# Changing a minibinder against quinol monooxygenase YgiN

The target is quinol monooxygenase YgiN from Alphaproteobacteria.

Target sequence: MYAVCVKFEIAAGQMAAFLPLVRTNAAASVRDEVGCHRFDVLTDATKPGQVFLYELYDDCAAFDVHLTTPHFHVFDDATNAMIVGKHLDLWDTVTP

Starting binder: SEMAEVMLKILEKIYAFLERRKESGEYDEEEFREVERMLEEMMKPIREAYKEGDAEKFKEYLKVAPAIVKIREMIAEIRAANQ

This is the structural model for those sequences.
């Protein structure tokens, strides 16, 4: 399996708007993409303004499909101005 | 951009080539692997733009990604039919 880890830093005052959007994208990804097995949205009270995504795909090609989906584009378009920091970490091997 | 248009022209030719293979039934696994290598080289800058947060570059290159996904699906269909 292929893991995608995303760490967002969200602009001050934008978390309440950002969270429903990312949760909608996460649900649509698991529901509508055969190659998406997991899409977790993580927050922590000691890490204000931070959101972490843990995404699991069949492989890198399945992640490429995710990038073409309407639900990803809706999320990306709506949230781009809310994000002040983004770090992507990609893993080609997942051992349960 | 000019780069995205060049890539789309190449992908259009690859798609037409694969349509002919699908209809003729002619099967050559090395040709499909070569196409897959080309598609991977085209996808790399798209993922890199997304990773770096370059929204303008990502949106421009993402115009290419649907064609890449469609061609990968066609190769998978041809392989499945040849079993």
């Amino acid at each position: 399996m292929y893991a995608v880890c995303v760490k967002f830093e969200i602009a001050a005052g934008q978390m309440a708007a950002f969270l429903p959007l990312v949760r909608t994208n996460a649900a649509a990804s698991v529901r509508d993409e055969v190659g998406c097995h997991r899409f977790d949205v993580l927050t922590d009270a000691t890490k204000p303004g931070q959101v972490f995504l843990y995404e699991l795909y069949d492989d890198c090609a399945a992640f490429d499909v995710h990038l073409t989906t309407p639900h990803f584009h809706v999320f990306d378009d709506a949230t781009n101005a809310m994000i002040v920091g983004k770090h992507l970490d990609l893993w080609d091997t997942v051992t349960p | 951009s000019e780069m995205a248009e060049v890539m789309l022209k190449i992908l259009e030719k690859i798609y037409a080539f694969l349509e002919r293979r699908k209809e003729s039934g002619e099967y050559d696994e090395e040709e499909f692997r070569e196409v897959e290598r080309m598609l991977e080289e085209m996808m790399k800058p798209i993922r890199e733009a997304y990773k770096e947060g370059d929204a303008e570059k990502f949106k421009e290159y993402l115009k290419v990604a649907p064609a890449i996904v469609k061609i990968r699906e066609m190769i998978a269909e041809i392989r499945a039919a040849n079993q």

Every structure and outcome here comes from computed predictions, not from measurement.

## Helix 2 and the area around target D64

The first candidate is M43→Y + K51→E. In the binder's second helix, M43 rests against the target's D64, and K51 against its L88. This variant is predicted to bind far less avidly than the starting design, which remains the current lead. No reliable pose emerges, and the two changes cannot be judged separately.

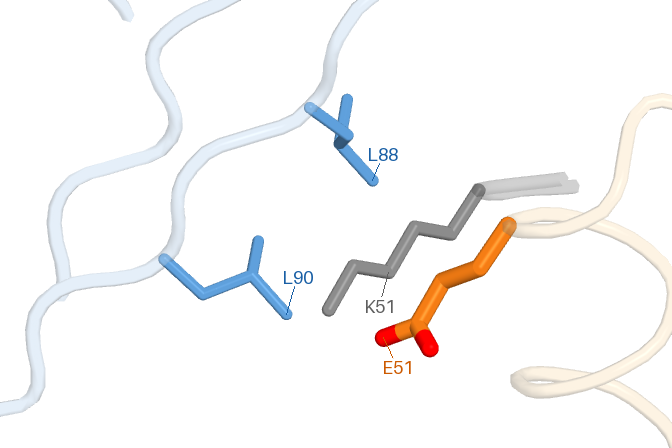
K51→E near target L88 and L90, overlaid on the earlier pose, with the old side chain gray, the new one orange and target residues blue. Throughout, dashed lines are the polar contacts of just the one model drawn; the description keeps to bonds found in a majority of the models.

R47→A + R72→Y replaces two binder arginines that form salt bridges with the target's D64; R47 also touches target C60. I'd call this a heavy loser for predicted binding. The binder has no convincing placement, perhaps because the acidic D64 loses both positive partners.

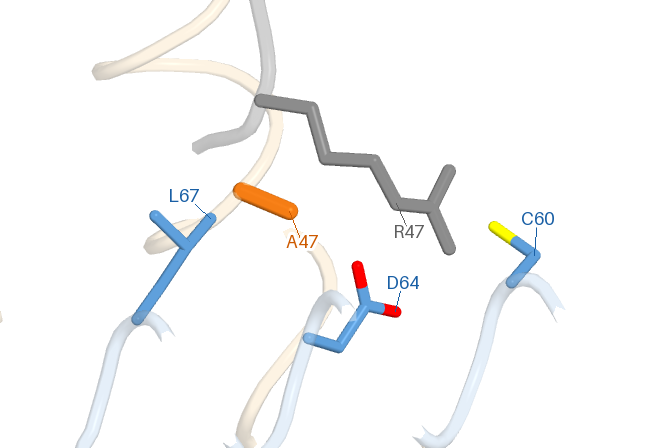
R47→A with target C60, D64 and L67.

R47→A + K51→H alters the binder's contacts with target C60, D64 and L88 while keeping R72. In terms of predicted binding, it is a long step backward from the current lead. The pose is again uncertain. Alanine probably cannot reach where arginine did, though histidine may share the blame.

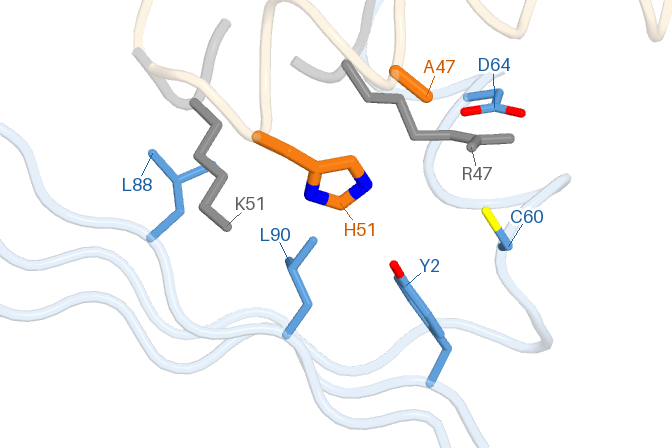
K51→H + R47→A with target C60, D64, L88 and L90.

## Helix 3 and the target's helical face

L62→Y + V69→W enlarges two residues in the binder's third helix. L62 lies against the target's L67 and H73, and V69 against its V65. With these changes, the modelled interaction is undermined. No dependable pose results; two big rings may be too much for this surface.

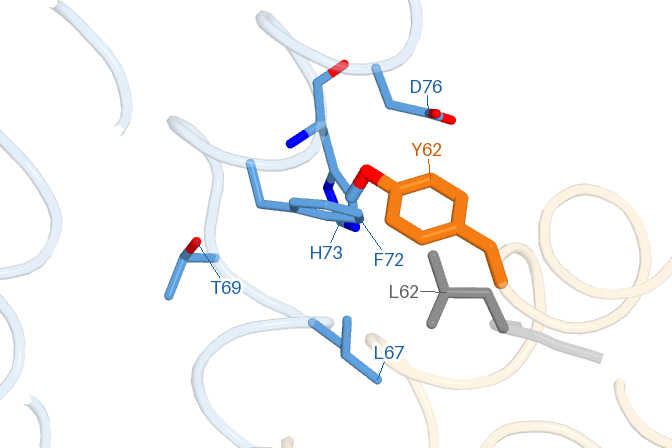
L62→Y with target L67, F72 and H73.

F58→I replaces the binder ring that leans on the target's F72. According to the prediction, it makes the binder much worse at holding the target. The complex has no clear arrangement, suggesting that greasiness alone is insufficient here and that the ring's reach and flat face matter.

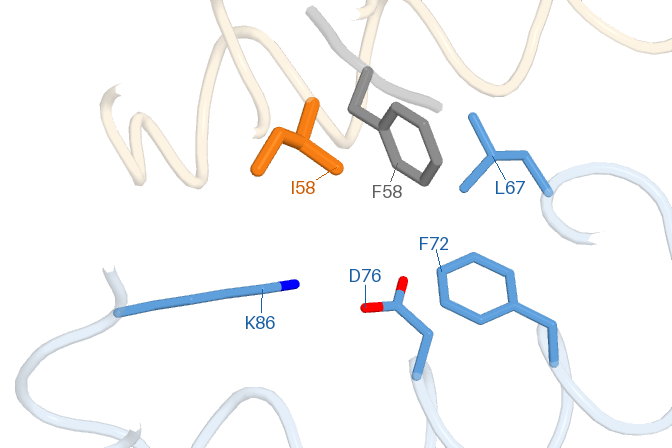
F58→I with target L67, F72 and D76.

R72→K keeps the positive charge of a binder residue salt-bridged to target D64. The variant is predicted to bind less avidly than the current lead. Its placement is unresolved. Arginine's broad tip can grip both oxygens of a carboxylate, a geometry that lysine may fail to match.

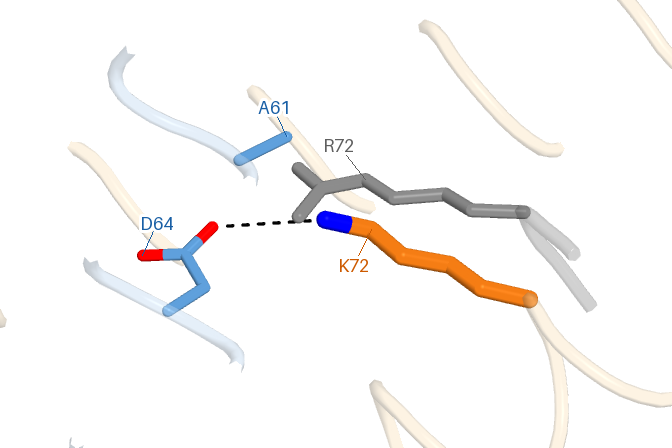
R72→K with target A61 and D64.

## Binder positions 50 and 55 and their surroundings

Next comes Y50→E + F58→H. Binder Y50 nestles among the target's F63, L67, F72, K86 and L88, with a backbone hydrogen bond to K86, while F58 also meets F72. I'd call this pair a major loser for predicted binding. It yields no trustworthy pose, plausibly because charged and polar groups suit this oily patch poorly.

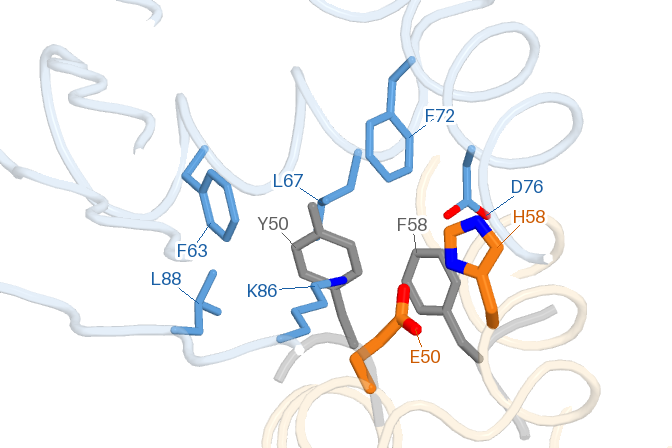
Y50→E + F58→H, overlaid on the earlier pose, with target F63, L67, F72 and L88.

A55→Q lengthens a residue in binder helix 3 that only grazes the target's N80. For predicted binding, this is an improvement, and it becomes the current lead. Q55 settles against N80 and hydrogen-bonds to target D76. Its neutral amide apparently reaches a polar patch that alanine leaves unused.

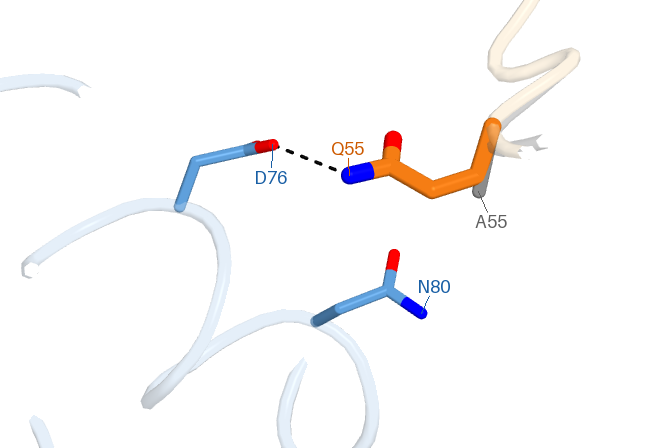
A55→Q with target D76 and N80.

Y50→W puts a larger ring where the binder's tyrosine meets target F63, L67, F72, K86 and L88. The computed interaction is weakened by the change. W50 keeps those neighbors but loses the backbone hydrogen bond to K86, so in this setting the extra bulk may shift the fit.

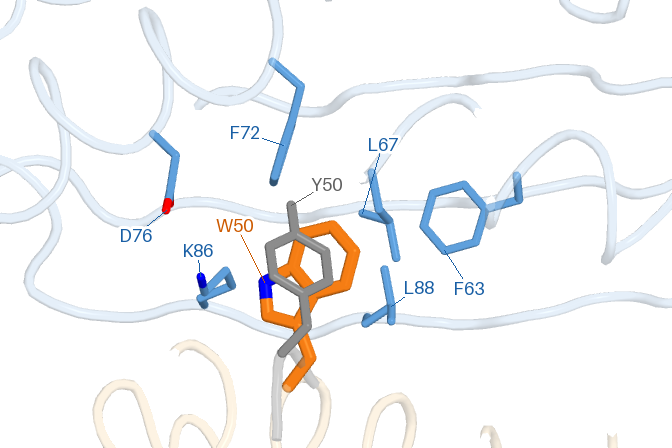
Y50→W with target F63, L67, F72, K86 and L88.

Q55→E + F58→L changes the binder's amide at target D76 and N80 and its ring at target F72. The prediction has this binder holding the target less well than the current lead. E55 still touches N80 but brings a negative charge close to D76, while L58 merely brushes F72 and D76. Both repulsion and thinner packing could contribute.

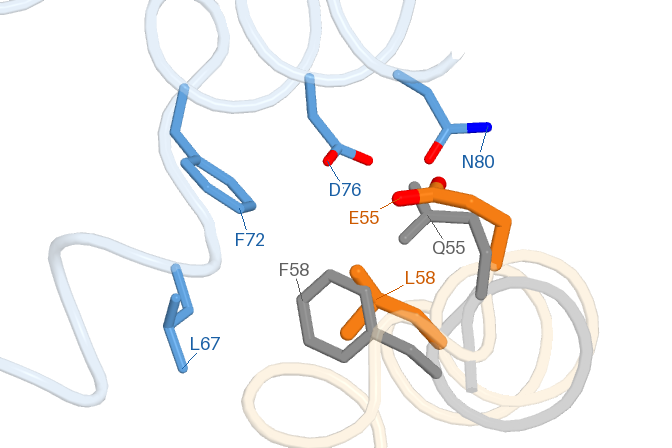
Q55→E + F58→L with target F72, D76 and N80.

M43→I + Q55→H alters the binder's contacts with target D64 and with D76 and N80, respectively. This variant is expected to bind less avidly than the current lead. I43 still meets D64, while H55 hydrogen-bonds to N80 instead of D76. Losing the D76 bond is a plausible cause, though neither change is tested alone.

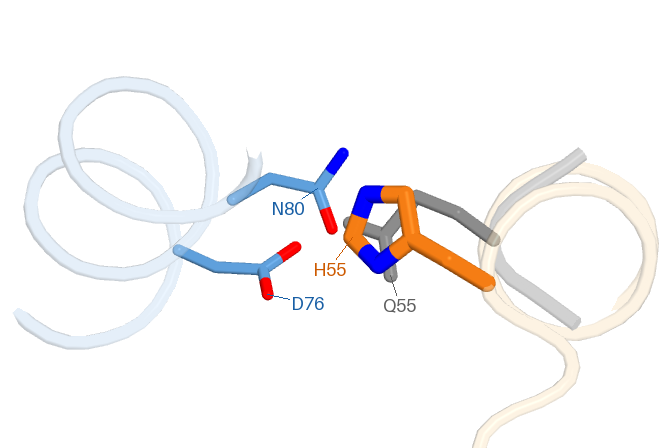
Q55→H with target D76 and N80.

E12→D + Y50→W pairs a change in binder helix 1, where E12 has no lasting target contact, with replacement of the tyrosine in the oily patch. I'd call it a big loser for predicted binding. D12 also stays clear of the target, and W50 retains only target F63, F72 and L88. Binder R47 leaves C60, and Q55 loses its bond to D76. Direct contacts do not explain why adding D12 makes matters worse than W50 alone.

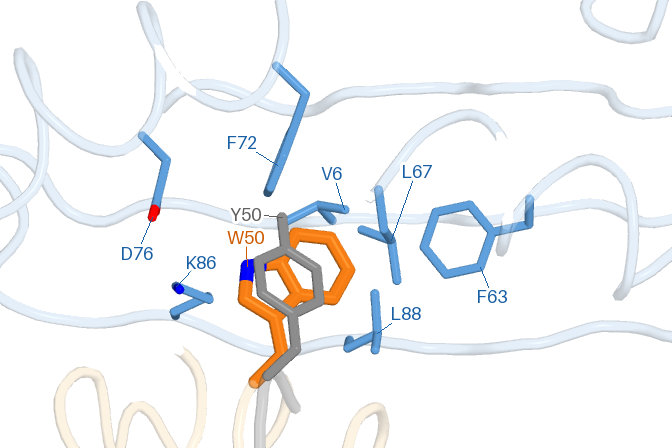
Y50→W with target F63, F72, K86 and L88.

Y50→H + R72→E changes the same binder tyrosine and the arginine paired with target D64. In modelled binding, it falls far behind the current lead. No credible pose is found. Histidine offers less nonpolar surface and glutamate could repel D64, so either may be responsible.

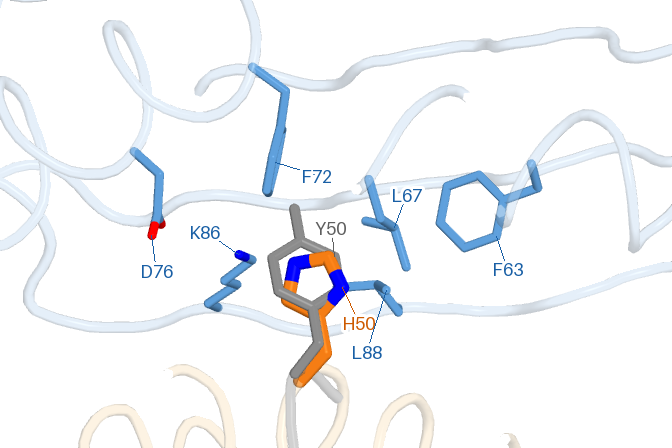
Y50→H with target F63, L67, F72 and L88.

## Where the target's helices meet its strands

R47→Y + K51→G removes two positive binder side chains: R47 touches target C60 and salt-bridges to D64, and K51 lies on L88. The predicted interaction is greatly reinforced, and this candidate becomes the current lead. Y47 spreads across the target's F63, D64, L67 and L90 and hydrogen-bonds to D64, while G51 just skims K86, H87 and L88.

Elsewhere, binder E40 leaves the like-charged D64 and meets C60, V69 gains contact with D64, and Y50 releases L67. Tyrosine probably supplies nonpolar cover while still serving D64, and glycine may let the helix settle closer, but their shares are unknown.

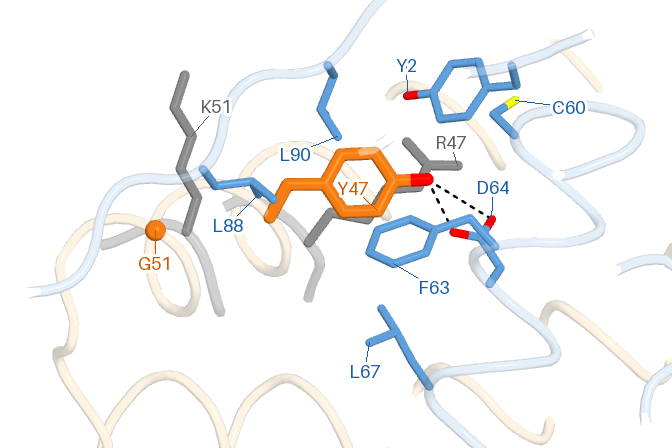
R47→Y + K51→G with target F63, D64, L67, L88 and L90.

Y50→W + P66→Q follows. Binder Y50 now touches target F72, K86 and L88, with its backbone bond to K86, and P66 sits against target T68. According to the prediction, the pair makes the binder better at holding the target, so it becomes the current lead.

W50 keeps the tyrosine's contacts, reaches the target's strand residues V6 and F8, and hydrogen-bonds to D76. Q66 stays on T68, and binder F58 gains target H73. Tryptophan fared poorly earlier, so Y47 and G51 may have opened room for it. Replacing a proline within helix 3 could also help, and the two effects are not separated.

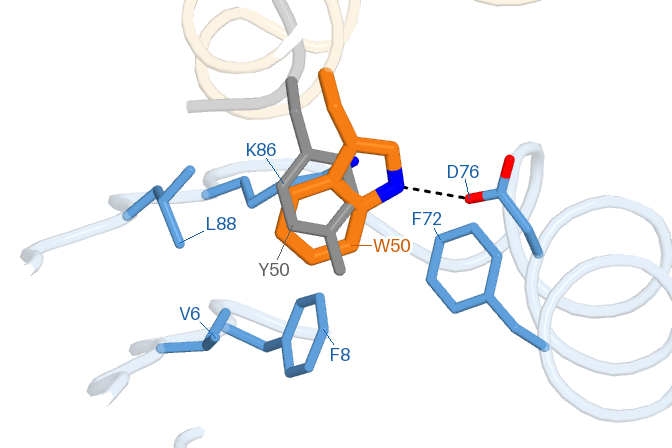
Y50→W with target V6, F8, F72, D76 and K86.

## Binder contacts from target D64 to N80

Q55→K + L62→F changes the binder's amide at target D76 and N80 and its leucine at target H73. The variant is predicted to bind less avidly than the current lead. K55 forms salt bridges with D76 and D77, and F62 touches T68 and H73. However, binder K59 loses its hydrogen bond to H73 and salt bridge to D77, and Y47 no longer packs against D64. The new contacts seem to come at the expense of existing ones.

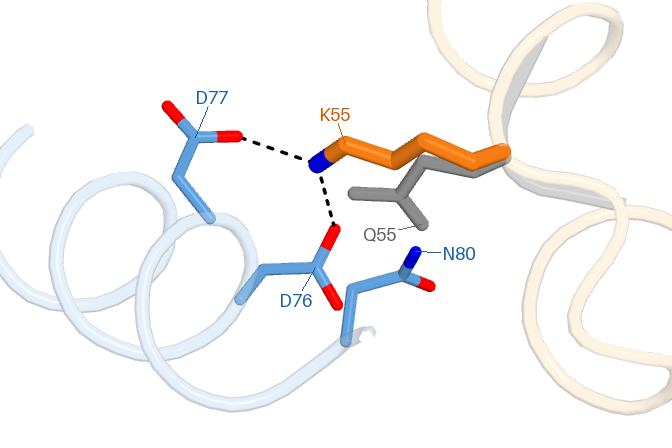
Q55→K with target D76, D77 and N80.

M43→I + A65→P alters binder residues that rest on target D64 and lightly touch T68, respectively. I'd call it neutral for predicted binding, and the current lead stays. I43 keeps D64, and P65 grazes D64, L67 and T68. Binder Y47 loses its packing on D64, while K59 loses its bond to H73 and L62 its contact there. The contacts do not explain why these losses cost so little.

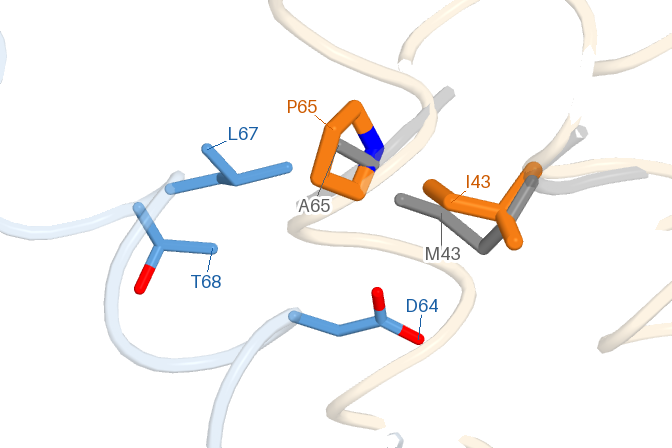
M43→I + A65→P with target D64, L67 and T68.

## What the target wants

The best design carries R47→Y + Y50→W + K51→G + A55→Q + P66→Q. It has a confidently modelled interface and is predicted to bind far better than the starting binder.

Final binder: SEMAEVMLKILEKIYAFLERRKESGEYDEEEFREVERMLEEMMKPIYEAWGEGDQEKFKEYLKVAQAIVKIREMIAEIRAANQ

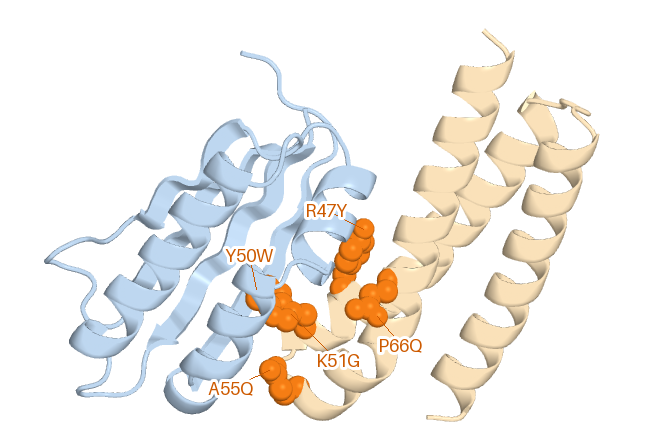
The final complex, with the target pale blue, the binder pale orange and side chains that differ from the start as orange spheres.

The predictions favor aromatic side chains over the target's nonpolar patch: binder Y47 against F63, L67 and L90, W50 against V6, F8, F72 and L88, and F58 against F72 and H73. Tryptophan at 50 is favored only in the company of Y47, G51 and Q66.

Around that patch, they favor well-placed polar partners: binder R72 and the Y47 hydroxyl for target D64, neutral Q55 for D76 and N80, and K59 for H73, D76 and D77. Binder M43, L62 and V69 add packing along the target's helices.

The clearest things to avoid are isoleucine at binder position 58 and lysine at 72, each predicted to be unfavorable on its own. Evidence from paired changes also argues against acids facing target D64 or D76, alanine at binder position 47, glutamate or histidine at 50, and large rings at 62.